Fitting an antibody Fv to a RelE/ParE family toxin

A surface that mixes charged and nonpolar groups poses a chemical problem, because a binder must cover the nonpolar patches while compensating polar groups for the water they lose. The mostly helical site considered here is such a surface. It belongs to a type II toxin-antitoxin system RelE/ParE family toxin from Gemmatimonadota.

Target sequence: MKQARFQIRYEPEVTGFIAKLAKVPQKQVERDFEKLAGRGLKARPPLTGHIEGPIWELRSKVAGYGLYRIFYYRDGAASFHAFYPYHKKDNRLPNRVRVEVLGRYEQLTGKKP

Starting Fv: VH: EVKLVESGGGLVKPGGSLKLSCTASGIKVSNNYMSWVRQIPEKRLEWVASITFNGSIYYPDSVKGRFTISRDNVRNILYLQMSSLRSEDTALYYCARNSNLDYWGQGTLVTVSS VL: DIVMTQAAFSNPVTLGTSASISCRSTKSLLLSILGASLYWYLQKPGQSPQLLIYQLSIRASGVPDRFSSSGSGTDFTLRISRVEAEDVGVYYCAQFFKYLYTFGGGTKLEIK

Folding the sequences together gives this model.
């Protein structure tokens, strides 16, 4: 049986962040979300990366803009929940952002990562 | 069970100031996207302020520079400091949780009148 | 700026029949992710607004399946099948765009 396309649920912080992007990175992030929905659990690097426990990131590298990172987790059989956007032109992920992502996951789910 | 209780509303003269409180239980305001939304009686709803869990703050142009959203994470209270109040700020002010605004308090009435 | 437009009143409906409430935005939702920010709220008489639908078509917890929402472009519709007396109130659509919420003016649903 063919794997169903994943539904992606978005926190409004994520949709608001994407809506404010310049056109080029906006289009790339949107294309990468469509790839994530189509690939589901088969999504792999460089499109995605594992962060900690159930938490993954969608990665959109855009020349001249750096790396856009949008954190998500699986919240159903064929569903992802995108909940935390991050971008700095420096492609590193600061530890304080990692801590914030883990805290937000716990708040949304009631579970520790 | 989530509970949001707004307080601090009342009568104030134009040009005056007022600080609203939203006391939360069953959630932490520090871990939520929190908003203030107002309703002029029998008129549309108008969003007036939000604070994200990471501290980013947003306002519409109608209140920017006059209203300040803030929170006390220890006491679990969301605030709206209003200054330079105008008659058009008269409304019932609700606090609402998370980015879907999926739970609203009962509101506190602010009347700006000479 | 996105403006959300609703008619102020629906035609009064007979209990058990269907009702539809329209909402129009001034900006087309050309991208599927922007449509994910569409909401419907109900304000019953004397009560605070309550979330009915988020992300265009997803019912909030506890909302019966006789409520549904669809739309595309600039036009959105909330459909209520088998209207009940408790459905009386004002229905608001809302959009989240660039960190700003905007609400429609509300549509009052009345029972004959």
């Amino acid at each position: 049986m063919k794997q169903a396309r994943f539904q992606i649920r978005y926190e409004p912080e994520v949709t608001g962040f994407i809506a404010k992007l310049a056109k080029v990175p906006q289009k790339q992030v949107e294309r990468d979300f469509e790839k994530l929905a189509g690939r589901g659990l088969k999504a792999r690097p460089p499109l995605t990366g594992h962060i900690e426990g159930p938490i993954w990131e969608l990665r959109s590298k855009v020349a001249g803009y750096g790396l856009y990172r949008i954190f998500y987790y699986r919240d159903g059989a064929a569903s992802f929940h995108a909940f935390y956007p991050y971008h700095k032109k420096d492609n590193r992920l600061p530890n304080r952002v990692r801590v914030e992502v883990l805290g937000r996951y716990e708040q949304l789910t009631g579970k520790k990562p | 069970e989530v509970k949001l209780v707004e307080s601090g509303g009342g009568l104030v003269k134009p040009g005056g100031s007022l600080k609203l409180s939203c006391t939360a239980s069953g959630i932490k305001v520090s871990n939520n996207y929190m908003s203030w939304v107002r309703q002029i009686p029998e008129k549309r709803l108008e969003w007036v302020a939000s604070i994200t869990f990471n501290g980013s703050i947003y306002y519409p142009d109608s209140v920017k520079g006059r209203f300040t959203i803030s929170r006390d994470n220890v006491r679990n209270i969301l605030y709206l400091q209003m200054s330079s109040l105008r008659s058009e700020d008269t409304a019932l002010y609700y606090c609402a949780r998370n980015s879907n605004l999926d739970y609203w308090g009962q509101g506190t009435l602010v009347t700006v009148s000479s | 700026d996105i403006v959300m437009t609703q008619a102020a009143f629906s035609n009064p409906v007979t209990l058990g029949t269907s009702a539809s409430i329209s909402c129009r935005s001034t900006k087309s939702l050309l991208l599927s992710i922007l449509g994910a920010s569409l909401y419907w709220y109900l304000q019953k008489p004397g009560q605070s607004p309550q979330l009915l639908i988020y992300q265009l078509s997803i019912r909030a917890s506890g909302v019966p399946d006789r409520f549904s929402s669809s739309g595309s472009g600039t036009d959105f519709t909330l459909r209520i099948s088998r209207v009940e007396a408790e459905d009386v109130g004002v229905y608001y659509c809302a959009q989240f765009f660039k960190y700003l919420y905007t609400f429609g003016g509300g549509t009052k649903l009345e029972i004959k």

All structures are computed, and every effect comes from comparing predicted interfaces, with nothing measured. Numbering is sequential along each chain. Binder residues are marked VH or VL, and unmarked residues belong to the target. Each candidate is made from the running best and compared with it.

The first candidate carries VH Ser99Gly, in CDR-H3. The serine hydrogen-bonds to Glu11 and Glu13 and rests against Pro12. The calculation strongly favors the swap, and this becomes the running best. Glycine only grazes the target, so the contacts do not explain the gain. Removing the side chain may relieve crowding or let the loop settle differently.

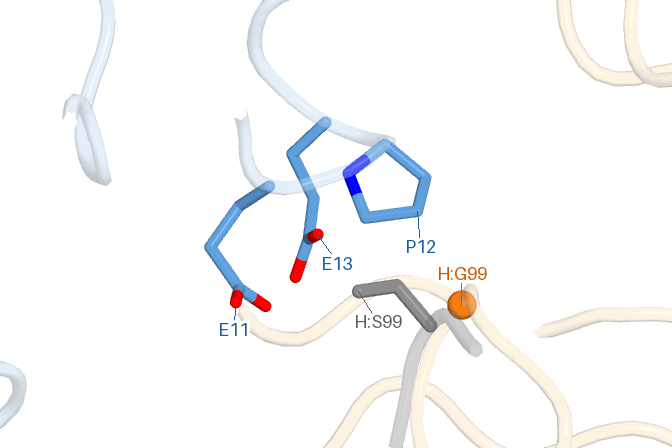
VH Ser99Gly beside Glu11, Pro12 and Glu13, with the old side chain in gray, the new residue in orange and the target's residues in blue. Here and below, any dashes link polar atoms that lie close in one sampled model; only those that persist from model to model count as bonds in the text.

The second candidate combines VH Ser30Arg, VH Asn31Tyr, VH Phe53Pro and VL Phe97Tyr. VH Ser30 has no steady contact, VH Asn31 makes a backbone hydrogen bond to Gln107, VH Phe53 lies against Glu13, Tyr84 and Arg104, and VL Phe97 touches Ala19. The candidate is predicted to bind more tightly, and all four swaps are carried forward. VH Tyr31 spreads over Glu100, Gly103 and Gln107, VH Pro53 keeps the Arg104 contact, VL Tyr97 stays on Ala19, and VH Arg30 remains unengaged. VH Lys28 and VH Asn32 also gain hydrogen bonds to this helix. Better coverage of the helix is a plausible cause, though no single swap can be credited.

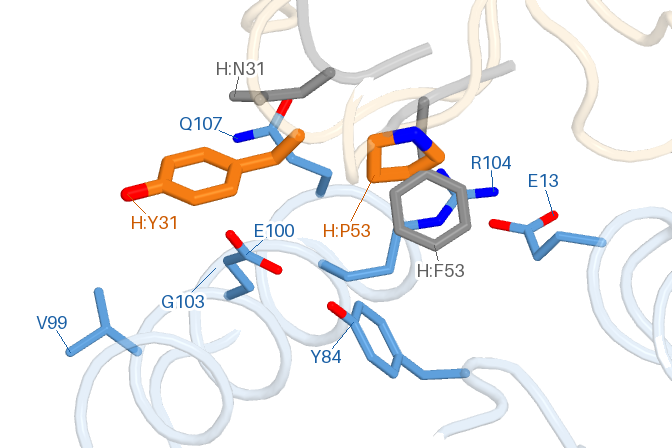
VH Asn31Tyr and VH Phe53Pro with Glu13, Tyr84, Glu100, Gly103, Arg104 and Gln107.

Next, VL Lys98Glu replaces a CDR-L3 lysine that lies along Ala19 and Lys20. The model rates this candidate less likely to bind. Glutamate touches Lys20 without forming a salt bridge and loses Ala19, which suggests that the lysine's longer hydrocarbon stem matters more than pairing opposite charges.

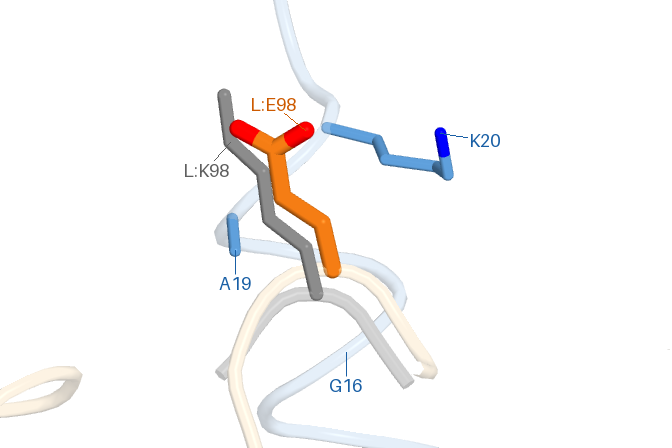
VL Lys98Glu with Gly16, Ala19 and Lys20.

VL Tyr99Lys changes the neighboring residue, which covers Glu13, Gly16, Phe17 and Lys20 and hydrogen-bonds to the backbone of Glu13 and Phe17. Predicted binding is much weaker. Lysine retains only the Gly16 and Lys20 contacts and makes neither hydrogen bond. A flat ring probably suits the opening that Gly16 leaves on the helix, where the backbone is within reach.

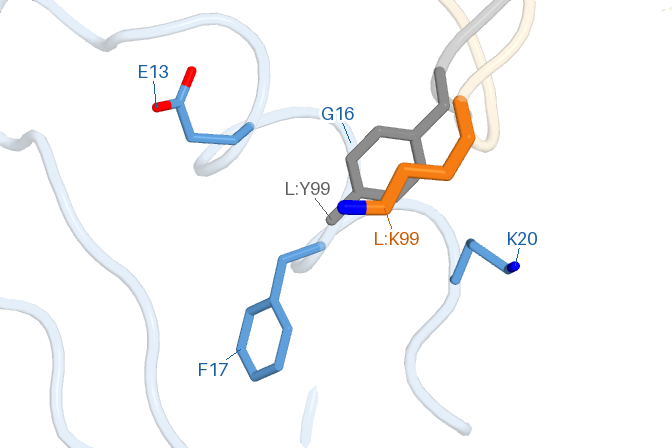
VL Tyr99Lys with Glu13, Gly16, Phe17 and Lys20.

The fifth candidate alters CDR-H1 with VH Ile27Tyr, VH Lys28Pro and VH Tyr33Leu. The isoleucine brushes Gln107, the lysine bonds to Gln107 through its backbone, and the tyrosine rests on Pro12 and Glu13. The calculation strongly disfavors the set. VH Tyr27 finds no partner, VH Pro28 touches Gln107 without the hydrogen bond, and VH Leu33 only skims Glu13. Either the lost bond or the lost ring could be responsible.

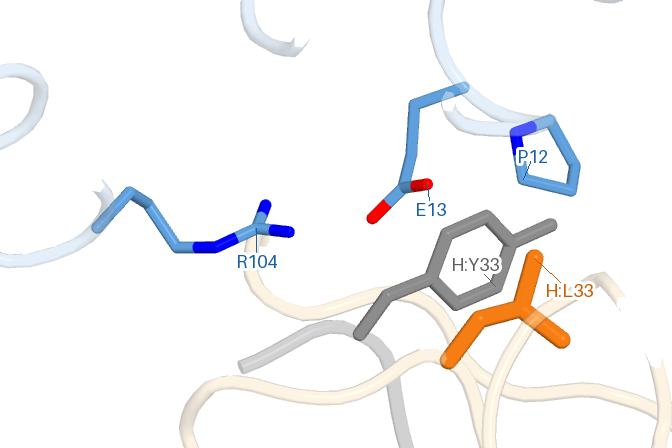
VH Tyr33Leu with Pro12, Glu13 and Arg104.

Another candidate joins VH Lys28Thr to the CDR-H2 swaps VH Thr52Ser, VH Asn54Asp and VH Ile57Thr. VH Lys28 holds Gln107, VH Asn54 lightly touches Tyr84 and Glu100, and the other two have no steady contact. It is predicted to bind far more weakly. VH Thr28 adds a side-chain hydrogen bond to Gln107 and VH Arg30 forms a salt bridge with Glu100, but the new CDR-H2 residues stay off the target and VH Pro53 leaves Arg104. A shift in that loop may outweigh the added bonds.

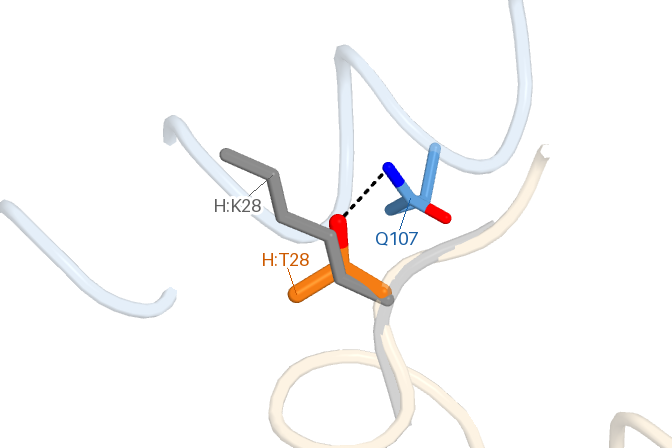
VH Lys28Thr beside Gln107.

The seventh candidate combines VH Lys28Thr, VH Tyr31Asn and VH Gly99Ser. The lysine bonds to Gln107, the tyrosine covers Glu100, Gly103 and Gln107, and the glycine just reaches Glu11. By the model, binding is much less likely. The complex cannot be placed reliably, so no new contacts can be read. Two swaps restore starting residues, and the result agrees with the earlier preference for glycine without isolating it.

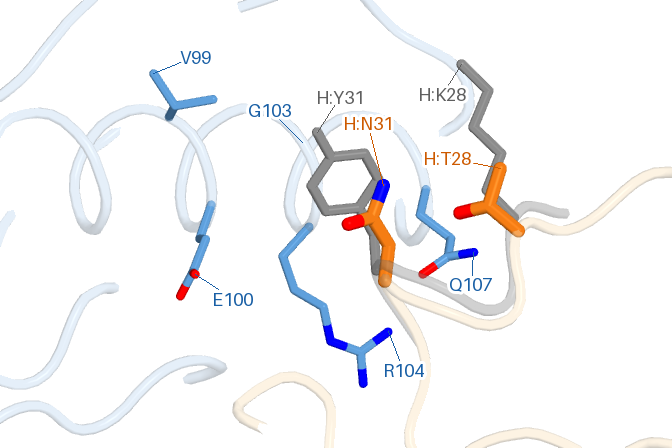
VH Tyr31Asn and VH Lys28Thr with Glu100, Gly103, Arg104 and Gln107.

VH Tyr33Ser, made alone, removes the ring that sits on Pro12 and Glu13. The calculation disfavors it. Serine gains a hydrogen bond to Glu13 but no longer covers Pro12. Aromatic rings stack well on proline, and an extra polar bond apparently cannot replace that fit.

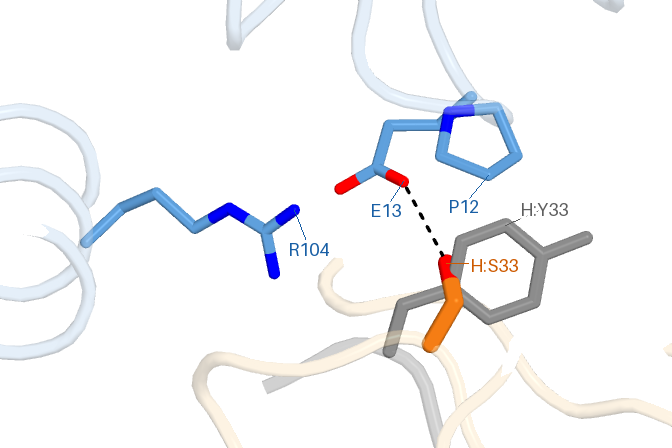
VH Tyr33Ser with Pro12, Glu13 and Arg104.

The next candidate carries VH Lys28Thr, VH Tyr31Asp, VH Tyr33Lys and VL Ser37Tyr. The old residues touch, respectively, Gln107, the stretch from Glu100 to Gln107, Pro12 and Glu13, and the edge of Thr15. Much weaker binding is predicted. The model finds no dependable arrangement of the complex. Trading two interface rings for charges is a plausible cause, but the swaps cannot be separated.

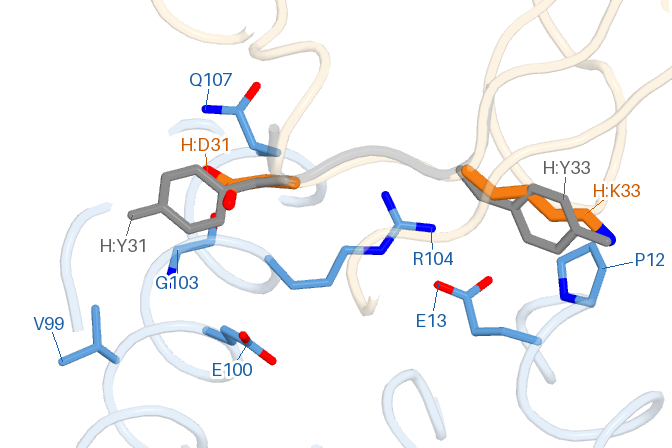
VH Tyr31Asp and VH Tyr33Lys laid onto the earlier design's pose, with Pro12, Glu13, Glu100, Gly103, Arg104 and Gln107.

VH Asn98Gly, VL Ser37Gly and VL Tyr39Asp together change residues that only graze the target: the asparagine at Glu11 and Arg104, the serine at Thr15 and the tyrosine at Pro12. This candidate is heavily disfavored by the calculation. None of the replacements makes steady contact. VL Leu34 gains Thr15, but VH Asn32 loses its bond to Gln107, VH Pro53 loses Arg104 and VL Phe96 loses Gly16. Such scattered losses suggest that one or more of the old residues supports the surrounding loops.

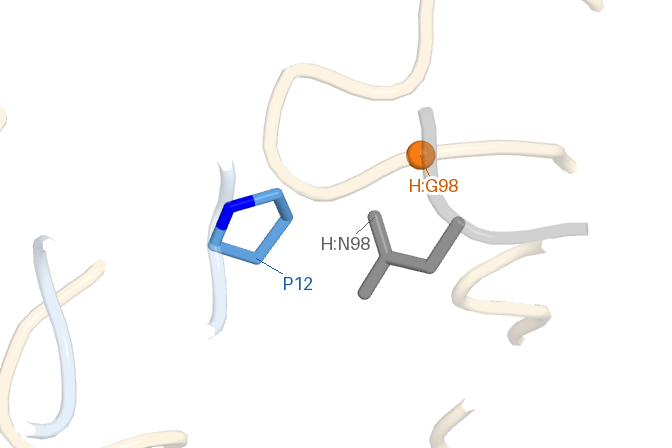
VH Asn98Gly near Pro12.

The eleventh candidate brings together VH Asn32Trp, VL Tyr54Phe and VL Tyr99Glu. VH Asn32 hydrogen-bonds to Arg104 and Gln107, the framework residue VL Tyr54 brushes Arg9, and VL Tyr99 lies along the helix from Glu13 to Lys20. The model finds it less likely to bind. VH Trp32 keeps a bond to Gln107 and reaches Leu108 but gives up Arg104, while VL Phe54 settles against Arg9. VL Glu99 forms a salt bridge with Lys20 and loses the tyrosine's other contacts. That loss may be costly, as it seems to be with lysine, although here it is not isolated.

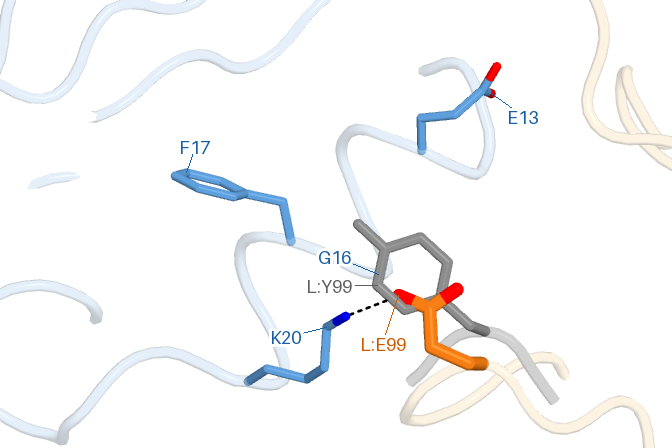
VL Tyr99Glu with Glu13, Gly16, Phe17 and Lys20.

A further candidate has VH Lys28Thr, VH Thr52Gly, VH Asn54Asp and VL Ser37Asn. VH Lys28 bonds to Gln107, VH Thr52 is unengaged, VH Asn54 skims Tyr84 and Glu100, and VL Ser37 skims Thr15. It is predicted to bind more weakly. New hydrogen bonds link VH Thr28 to Gln107, VL Asn37 to Thr15 and VL Ser32 to Glu30. However, VH Gly52 and VH Asp54 make no steady contact, and VH Pro53 again leaves Arg104. Both candidates with a smaller residue at VH 52 and aspartate at VH 54 thus appear to loosen CDR-H2.

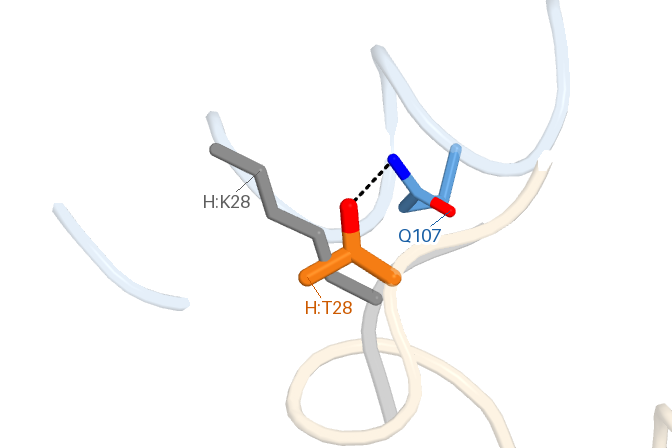
VH Lys28Thr and the target's Gln107.

The thirteenth candidate combines VH Lys28Thr, VH Thr52Leu and VL Ile58Asp. The lysine bonds to Gln107, the threonine has no steady partner, and the isoleucine lies against Gln7 and Arg9. The calculation favors this set, which becomes the running best. VH Thr28 bonds to Gln107 through both backbone and side chain, and VH Leu52 reaches Glu13. VL Asp58 only grazes Arg9 and VL Gln55 loses its bonds to the backbone of Ile8 and Tyr10, while VL Ser32 and VL Leu34 gain contacts with Glu30 and Thr15. The leucine may fill unused space, but its share is unknown, and VH Thr28 also occurs in several disfavored candidates.

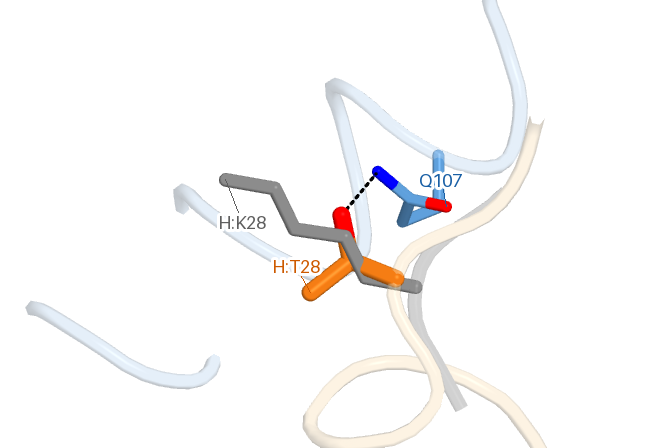
VH Lys28Thr shown with Gln107.

Next come VL Leu34Gly, VL Tyr97Phe and VL Tyr99Asn. The leucine nestles against Tyr10, Thr15 and Ile18, VL Tyr97 touches Ala19, and VL Tyr99 spans Glu13 to Lys20. This candidate is far less likely to bind, by the model. Its position on the target is too uncertain to give contacts. Phenylalanine at VL 97 touches Ala19 in earlier designs, so removal of the leucine or the VL Tyr99 ring is the likelier cause.

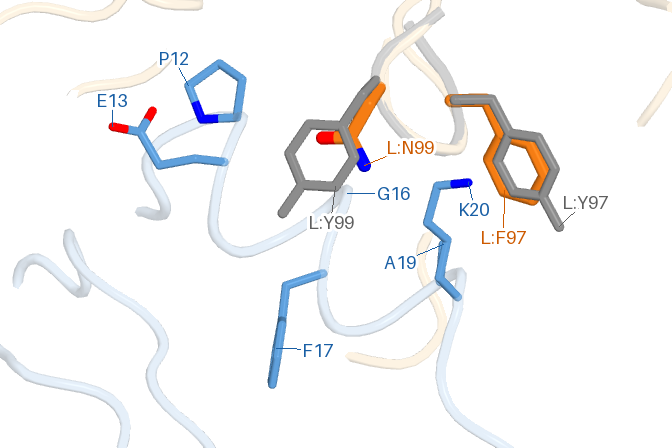
VL Tyr99Asn and VL Tyr97Phe with Glu13, Gly16, Phe17, Ala19 and Lys20.

VH Tyr33Arg puts a positive charge in place of the ring on Pro12 and Glu13. Predicted binding weakens greatly. Arginine touches Glu13 without a salt bridge and abandons Pro12, while VH Pro53 loses Arg104 and VL Phe96 loses Gly16. As with serine and leucine, failure to cover Pro12 probably contributes.

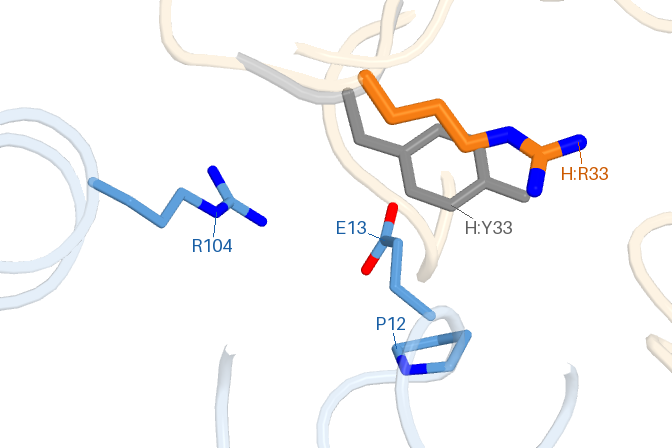
VH Tyr33Arg with Pro12, Glu13 and Arg104.

VH Thr28Ser trims a residue whose backbone and side chain both hydrogen-bond to Gln107. The calculation is essentially indifferent, and threonine stays. Serine keeps only the backbone bond, which suggests that the side-chain bond adds little.

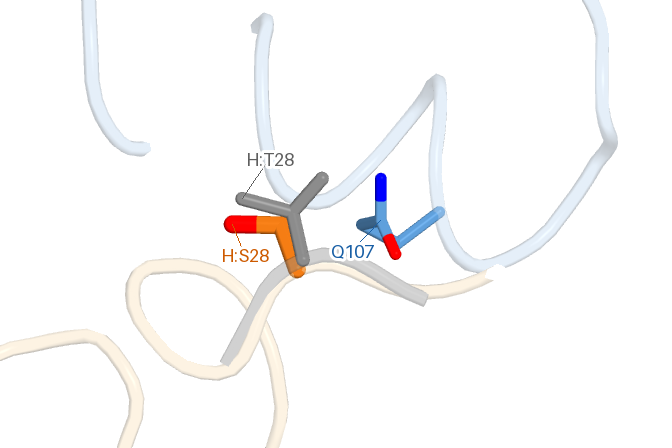
VH Thr28Ser beside Gln107.

The best design overall is the thirteenth candidate, which has a confidently modelled interface and is predicted to bind far more tightly than the start. It carries Lys28Thr, Ser30Arg, Asn31Tyr, Thr52Leu, Phe53Pro and Ser99Gly in VH, and Ile58Asp and Phe97Tyr in VL.

Final Fv: VH: EVKLVESGGGLVKPGGSLKLSCTASGITVRYNYMSWVRQIPEKRLEWVASILPNGSIYYPDSVKGRFTISRDNVRNILYLQMSSLRSEDTALYYCARNGNLDYWGQGTLVTVSS VL: DIVMTQAAFSNPVTLGTSASISCRSTKSLLLSILGASLYWYLQKPGQSPQLLIYQLSDRASGVPDRFSSSGSGTDFTLRISRVEAEDVGVYYCAQFYKYLYTFGGGTKLEIK

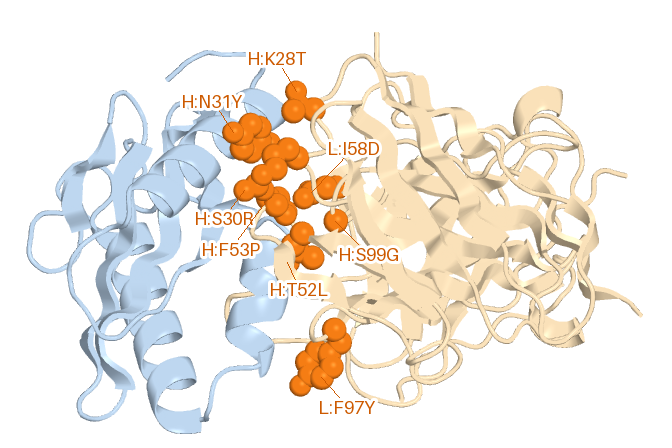
The whole final complex, with the target in pale blue, the binder in pale orange and the side chains that differ from the start as orange spheres.

For this target, the predictions favor close coverage of the helix from Pro12 to Lys20. Single swaps support tyrosine at VH 33 over Pro12, tyrosine at VL 99 over Gly16, lysine at VL 98 along Ala19, and glycine over serine at VH 99. On the helix from Glu100 to Gln107, the favored design has a backbone bond from threonine or serine at VH 28, a ring at VH 31, a hydrogen-bonding asparagine at VH 32 and proline at VH 53. Nonpolar side chains at VH 52, VL 33, VL 34 and VL 96 complete the interface, though these and the residues on that second helix are less directly supported. The predictions advise against trading the interface tyrosines for small or charged residues, choosing a charge merely because its opposite is nearby, and assuming that residues with little target contact are free to change.